User: The target is the S-protein homolog from Citrus.

Target sequence: MTTLCHFLLFVFITSCFRIGNTIEVNDDQVTQVHVMNALPKDSAPLEIRCNSADANLDAKQLKSGDDYSWSVEEETATYFCEAFWGNKFASWHAFEPPRDANRKTVFWLINENGFFLGYDNSTWVEKSTWETE

Starting minibinder: SLSAEETVALFEQVLDERWGEIPAYIREELLEHIEIIRNGEYAELKKTRNHKRLLLAVSQMFGDQ

Predicted complex (target, then binder):
């Protein structure tokens, strides 16, 4: 508030919409969902499609090590995902309001053994596994 | 394995009971699948990946969610 310059005499608009030096940015209560491809580097690419009843996310092709994420803007919505990897396929709920509401972050680790849910990127629970065509 | 009638009944059940939870593209695929079954092509259809995919999706909708 104090720094807004009266530039009118100087012909320049300084970007005076400088938001001060706010060091404390509150986290939004919007949950971020991460889908992390931990499949072997030289395997088939991973394709995922994640949708809610009202939102279609584009299909994504993930290389090993990729971390794809999105924000759940309406925490009453369930996100259903399909995954395709060579001759394998799977589906799972990447976000479920009763399970995942009020979490800041939901992590999914995908490897050759299945689909692992975590909230802190260190503790994992298997929730789904691969089906073969 | 499910019969044609059992499969249609299952797909119709999930569409009736879980409509608002199903992504729109899955709803459309389920409806199309039902139509193919009713046109007498179930024996060929049930061996496809799409048939297996849709059964898996339905099981996710009815499982512990």
């Amino acid at each position: 508030m104090t720094t807004l310059c009266h530039f009118l005499l100087f012909v320049f608009i300084t970007s005076c919409f400088r938001i001060g030096n706010t060091i404390e940015v509150n986290d939004d209560q919007v949950t971020q969902v991460h889908v992390m491809n931990a499949l072997p580097k030289d395997s088939a690419p991973l394709e995922i499609r994640c949708n809610s009843a009202d939102a279609n996310l584009d299909a994504k092709q993930l290389k090993s090590g990729d971390d794809y994420s999105w924000s759940v803007e309406e925490e009453t919505a369930t996100y259903f995902c399909e995954a395709f990897w060579g001759n394998k396929f799977a589906s799972w709920h990447a976000f479920e309001p009763p399970r995942d509401a009020n979490r800041k972050t939901v992590f999914w680790l995908i490897n050759e053994n299945g689909f692992f849910l975590g909230y802190d990127n260190s503790t994992w629970v298997e929730k789904s596994t691969w089906e073969t065509e | 394995s499910l019969s044609a009638e059992e499969t249609v009944a299952l797909f119709e059940q999930v569409l009736d009971e879980r409509w608002g939870e199903i992504p729109a593209y899955i709803r459309e695929e389920l409806l199309e699948h039902i139509e193919i079954i009713r046109n007498g092509e179930y024996a060929e259809l049930k061996k496809t990946r799409n048939h297996k995919r849709l059964l898996l999706a339905v099981s996710q909708m009815f499982g512990d969610q």

Advisor: All structures here are computed rather than measured, as is each verdict on whether binding rises, falls or holds.

User: The first step is p.Pro23Ala, in a binder loop where the proline rests against target Asn51 and Phe80. What happens?

Advisor: Predicted binding is much weaker than for the starting design, which stays the reference. The variant cannot be placed reliably on the target. Proline's ring probably both stiffens the loop and covers target Phe80.

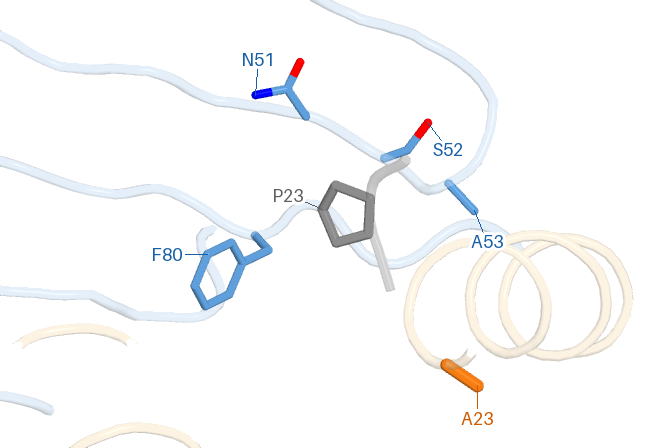
The change p.Pro23Ala is overlaid on the reference pose, with the old side chain gray, the new one orange and target residues, including Asn51 and Phe80, blue. Each close-up shows one of several predicted models, with close polar atoms joined by dashes; only those that persist from model to model count as bonds in the text.

User: And p.Gln60Ile, in helix 4? The glutamine touches target Phe80 and Ser91 and hydrogen-bonds to that serine's backbone.

Advisor: The modelled interaction gets much stronger, making this the reference. Isoleucine loses the hydrogen bond but keeps both neighbours and adds target Trp92 and His93, while binder Leu56 leaves target Glu131. A branched hydrophobic side chain seems to suit this aromatic patch.

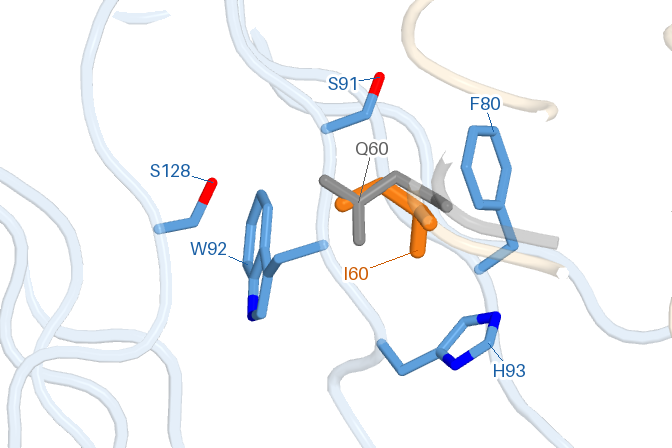
The change p.Gln60Ile is shown with target Phe80, Ser91, Trp92 and His93.

User: What about p.Tyr25His with p.Arg49Val? In helix 2, Tyr25 contacts target Asn51 and hydrogen-bonds to Glu82. In helix 4, binder Arg49 meets target Phe84 and forms a salt bridge with Glu133.

Advisor: Predicted binding is weaker, so neither is kept. Histidine retains the contact with target Asn51 and the bond to Glu82, and valine touches target Phe89 and Glu133. The smaller side chains may cover less surface, though their effects cannot be separated.

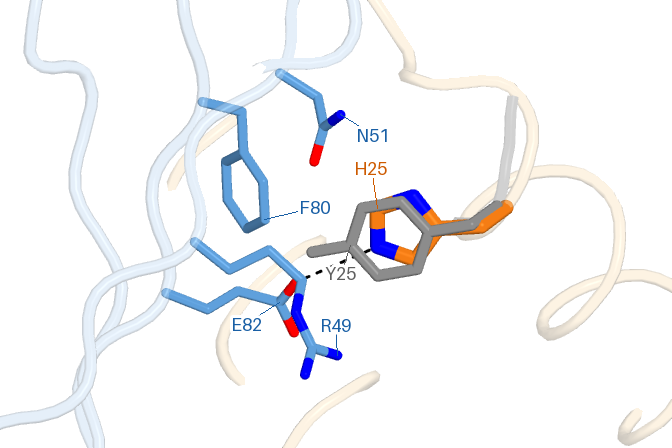
The change p.Tyr25His appears beside target Arg49, Asn51, Phe80 and Glu82.

User: Next come p.Leu56Lys and p.Ala57Leu in helix 4. Leu56 lies across target Phe89, Ala90 and Ser91, and binder Ala57 faces target Phe80.

Advisor: The pair weakens the modelled interaction and is dropped. Lysine forms a salt bridge with target Glu131 in place of the old packing, and the new leucine meets target Glu82 and Ser91. Among other shifts, binder Ile26 loses target Phe80. Lost hydrophobic cover or crowding could be responsible.

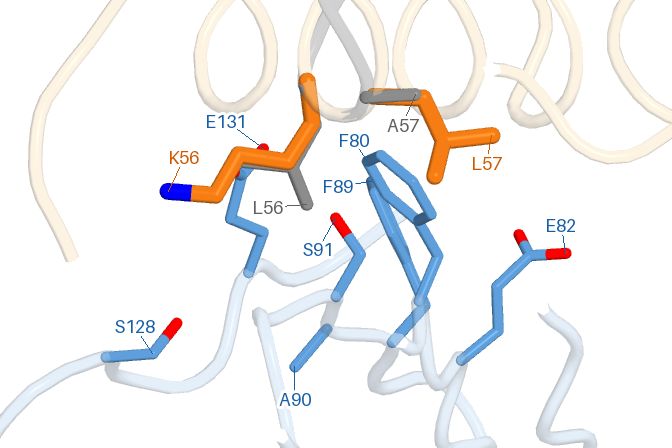
The changes p.Leu56Lys and p.Ala57Leu are drawn with target Phe80, Glu82, Phe89, Ser91 and Glu131.

User: How do p.Glu21Arg and p.Arg53Lys fare together? Glu21, in helix 1, touches target Thr78. Binder Arg53, in helix 4, forms a salt bridge with target Glu82 and leans on Phe84 and Phe89, close to the target's similarly charged Arg49.

Advisor: Predicted binding is far weaker, and the reference stands. No dependable pose emerges. Lysine may be a poor substitute for arginine's flat, charged end against aromatic rings, but the charge reversal at binder position 21 could also matter.

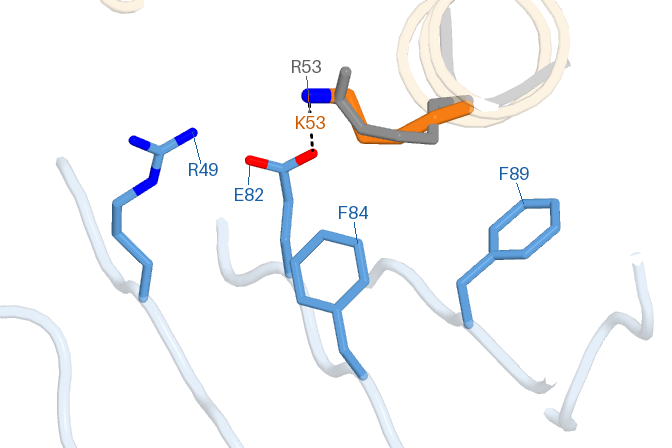
The change p.Arg53Lys is shown among target Arg49, Glu82, Phe84 and Phe89.

User: What does p.Ile60Lys do, replacing the isoleucine against target Phe80, Ser91, Trp92 and His93?

Advisor: It makes the modelled interaction much weaker, so isoleucine stays. Lysine touches only target Ser91, and binder Pro23 also loses target Phe80. A flexible, charged side chain is probably ill suited to a patch that rewards hydrophobic packing.

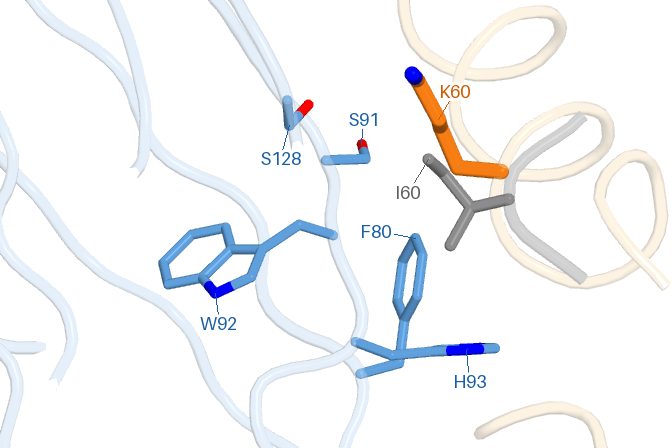
The change p.Ile60Lys appears with target Phe80, Ser91, Trp92 and His93.

User: The next step is p.Arg27Leu in helix 2, where the arginine just grazes target Ala53.

Advisor: Predicted binding becomes much weaker, and the change is discarded. Leucine makes no consistent target contact, and the interface contacts do not explain so large a loss. The arginine might support the binder's own fold.

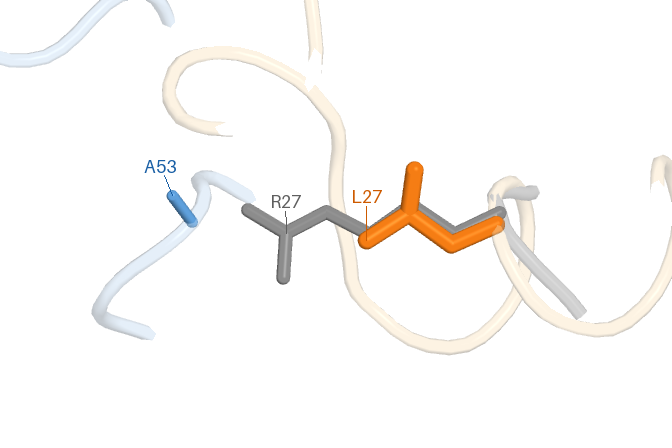
The change p.Arg27Leu is drawn with target Ala53.

User: What about p.Gly20Asp with p.Arg49Leu? Gly20, in helix 1, brushes target Ala53, while binder Arg49 has its contact with target Phe84 and salt bridge to Glu133.

Advisor: Predicted binding is stronger, and both changes enter the reference. Aspartate still only brushes target Ala53. Leucine gives up the salt bridge and settles against target Phe89 and Glu133, and binder Lys52 gains contact with that same ring. Better cover of target Phe89 is a plausible cause, but neither change is tested alone.

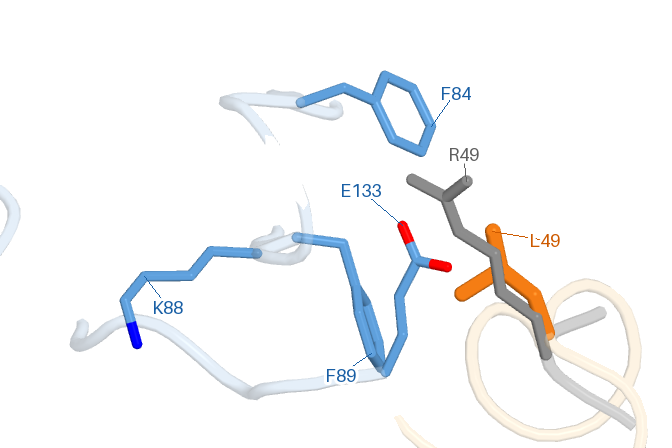
The change p.Arg49Leu is shown with target Phe84, Lys88, Phe89 and Glu133.

User: And p.Glu21Asp? In this reference the glutamate has no lasting contact with the target.

Advisor: The modelled interaction is essentially unchanged, so the reference keeps glutamate. Aspartate touches target Thr78 and hydrogen-bonds to it. Such a bond may gain little over the bonds to water that it replaces.

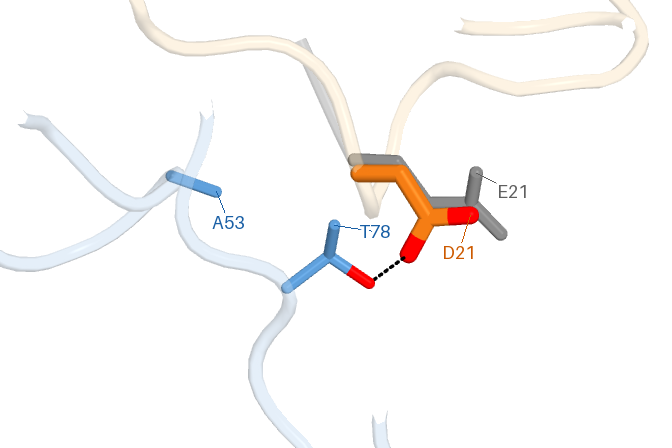
The change p.Glu21Asp appears near target Ala53 and Thr78.

User: Now consider p.Leu56Met with p.Ala57Val. The leucine contacts target Phe89, Ala90, Ser91 and Glu131, and the alanine contacts target Phe80.

Advisor: Together they give weaker predicted binding and are set aside. Both new residues keep the same partners, so the contacts offer no explanation. Methionine's flexibility or valine's bulk and lower preference for helices might carry a cost.

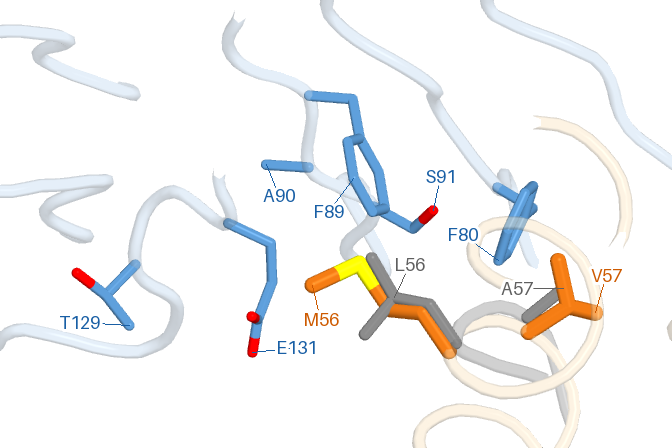
The changes p.Leu56Met and p.Ala57Val are shown with target Phe80, Phe89, Ala90, Ser91 and Glu131.

User: What follows from p.Arg27Thr, at the arginine that skims target Ala53?

Advisor: The modelled interaction gets far weaker, and arginine is retained. Threonine finds no stable target partner, and binder Ile60 loses target Phe80. Since both a polar and a hydrophobic replacement fare badly, arginine may help indirectly, through its charge or by shaping the binder.

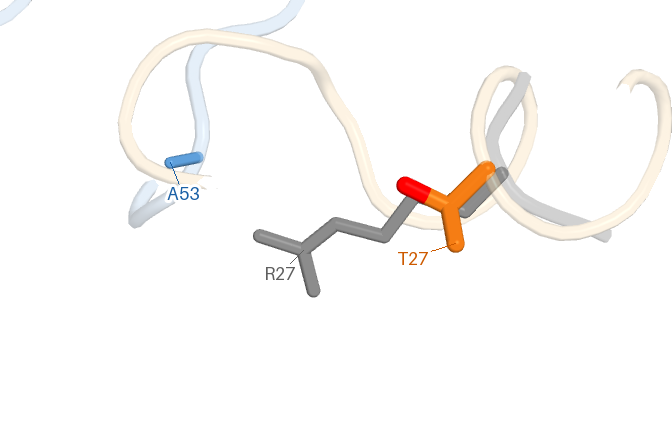
The change p.Arg27Thr is pictured with target Ala53.

User: Suppose p.Pro23Asn is combined with p.Arg27Lys. The proline sits against target Asn51 and Phe80, and the arginine scarcely reaches target Ala53.

Advisor: Predicted binding is much weaker, leaving the reference as it is. The variant's placement is too uncertain to assign contacts. Losing the proline ring could be enough, as the alanine variant suggests, although lysine may contribute.

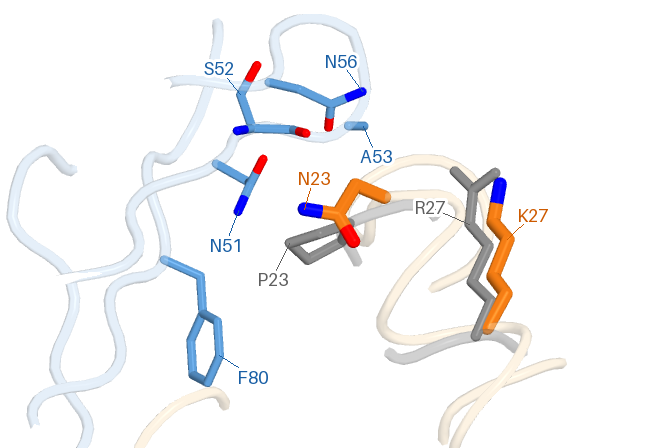
The changes p.Pro23Asn and p.Arg27Lys are overlaid on the reference pose near target Asn51, Ala53 and Phe80.

User: How about p.Arg53His with p.Leu56Phe? The arginine pairs with target Glu82 and touches Phe84 and Phe89. The leucine spans target Phe89, Ala90, Ser91 and Glu131.

Advisor: A far weaker modelled interaction rules the pair out. No trustworthy bound arrangement appears. Histidine is shorter and mostly neutral, so it probably cannot keep the salt bridge, while phenylalanine may be too bulky. Either could account for the loss.

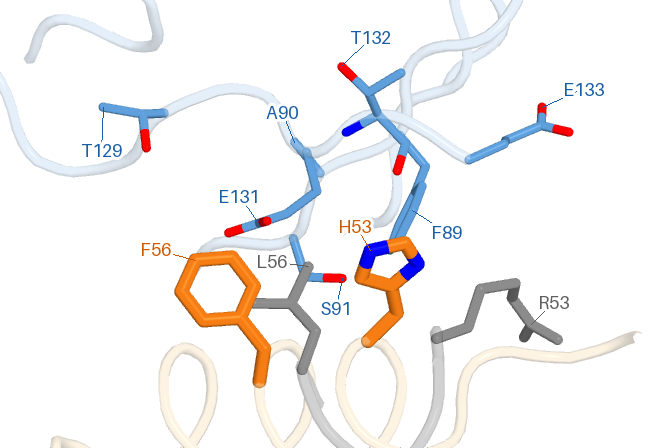
The changes p.Arg53His and p.Leu56Phe are overlaid on the reference pose with target Phe89, Ala90, Ser91 and Glu131.

User: What happens with p.Ile22Leu, at a loop residue in only glancing contact with target Ala53?

Advisor: Predicted binding stays about level, and the reference keeps isoleucine. Leucine makes the same marginal contact, suggesting that either hydrophobic shape fits here.

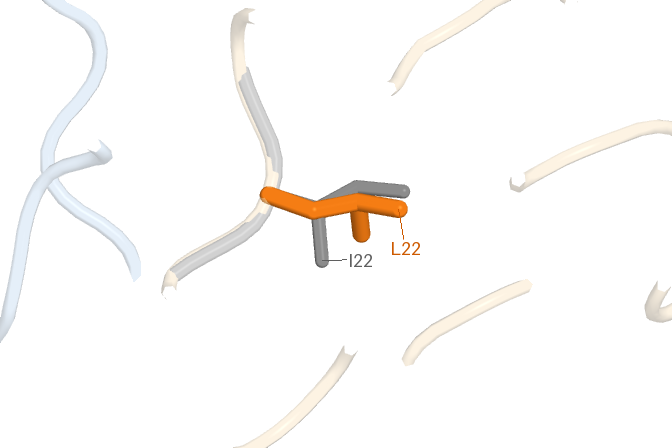
The change p.Ile22Leu is shown with the reference binder superimposed on the new pose.

User: Next are p.Tyr25Ser and p.Lys52Asn. The tyrosine touches target Arg49, Asn51 and Glu82, hydrogen-bonding to the glutamate. The lysine, in helix 4, lies against target Phe89.

Advisor: The modelled interaction is much weaker, so both are dropped. There is no reliable pose to inspect. Serine probably cannot match tyrosine's reach, and asparagine lacks lysine's long carbon chain, but their shares of the loss are unknown.

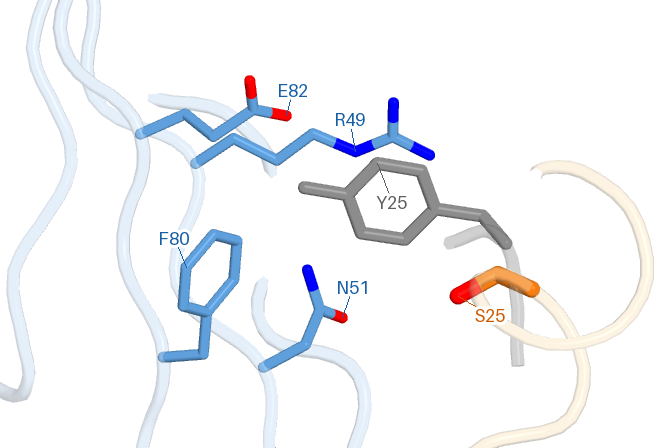
The change p.Tyr25Ser is overlaid on the reference pose beside target Arg49, Asn51, Phe80 and Glu82.

User: And p.Arg27Lys with p.Leu49Met? The arginine lightly touches target Ala53, and the leucine rests on target Phe89 and Glu133.

Advisor: Predicted binding comes out weaker, and the reference holds. Lysine has no persistent target contact. Methionine keeps leucine's partners and adds target Phe84, but binder Lys52 loses target Phe89. That loss or the replacement of binder Arg27 may outweigh the added contact.

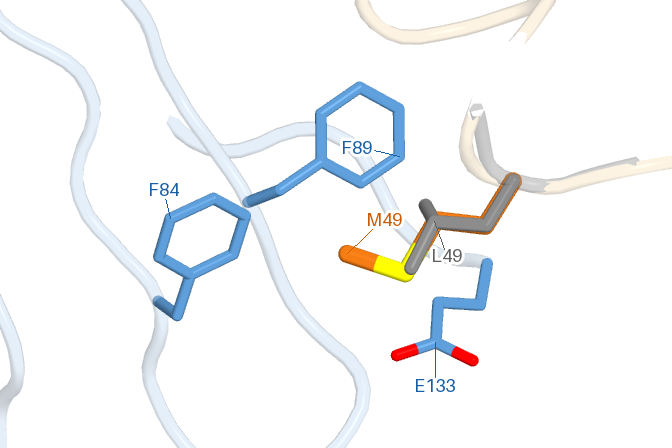
The change p.Leu49Met is drawn with target Phe84, Phe89 and Glu133.

User: What does p.Lys52Arg do where the lysine meets target Phe89?

Advisor: It leaves the modelled interaction about the same, so lysine stays. Arginine keeps that contact and adds a hydrogen bond to the backbone of target Thr132. Either long side chain seems adequate, with little benefit from the extra bond.

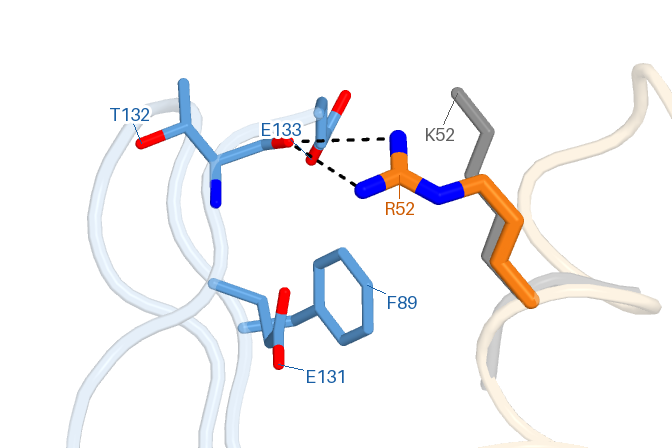
The change p.Lys52Arg appears with target Phe89, Glu131, Thr132 and Glu133.

User: How does p.Pro23Val fare, at the proline touching target Asn51 and Phe80?

Advisor: Predicted binding is far weaker, and proline remains. The variant has no well-defined position on the target. Valine is hydrophobic and similar in size, so proline's ring shape and backbone restraint are probably what matter.

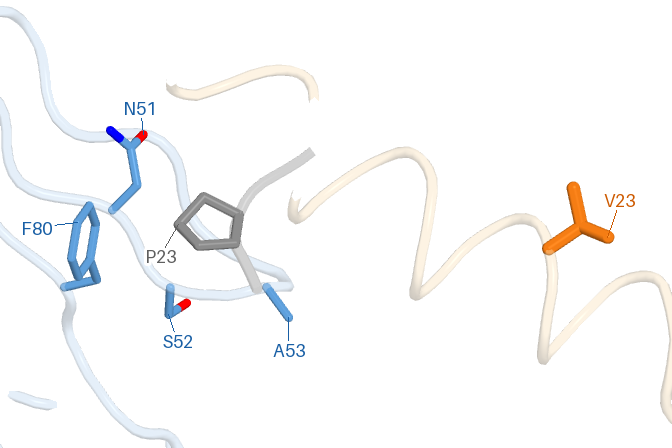
The change p.Pro23Val is overlaid on the reference pose near target Asn51, Ser52, Ala53 and Phe80.

User: And p.Ile26Ser, in helix 2, where the isoleucine presses against target Phe80?

Advisor: The modelled interaction gets much weaker, and the change is not adopted. No convincing pose results. A small polar serine probably leaves a gap in the hydrophobic cluster around target Phe80 and may also loosen the binder's fold.

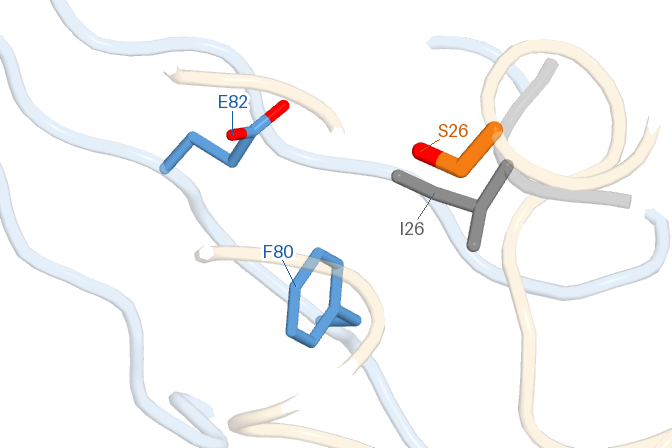
The change p.Ile26Ser is overlaid on the reference pose with target Phe80 and Glu82.

User: Which design is best overall?

Advisor: It is the reference carrying p.Gly20Asp, p.Arg49Leu and p.Gln60Ile, whose predicted binding is much stronger than the starting design's.

Final sequence: SLSAEETVALFEQVLDERWDEIPAYIREELLEHIEIIRNGEYAELKKTLNHKRLLLAVSIMFGDQ

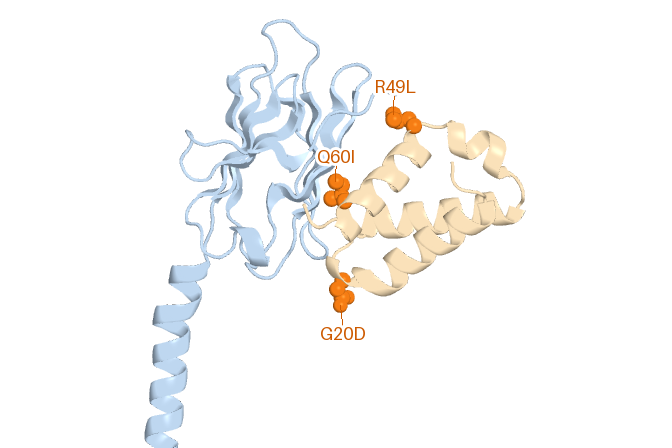
The final complex shows the target in pale blue and the binder in pale orange, with side chains that differ from the start as orange spheres.

User: What does this target want from a binder?

Advisor: The predictions favor hydrophobic cover for the aromatic residues on its strands. Binder Pro23, Ile26, Ala57, Ile60 and Met61 surround target Phe80. Isoleucine at binder position 60, which also reaches target Trp92 and His93, is the clearest single gain. Binder Leu49, Lys52, Arg53 and Leu56 cover target Phe89, with arginine also tolerated at position 52. Target Glu82 takes a hydrogen bond from binder Tyr25 and a salt bridge from binder Arg53.

They also favor keeping binder Pro23 and Arg27, although the arginine hardly meets the target, and avoiding serine at position 26 or lysine at 60. Replacing binder Tyr25, Arg53 or Leu56, or enlarging Ala57, looks unfavorable too, though that evidence comes only from paired changes. Extra hydrogen bonds from binder positions 21 and 52 bring no clear predicted gain, so well-fitted packing appears to matter more.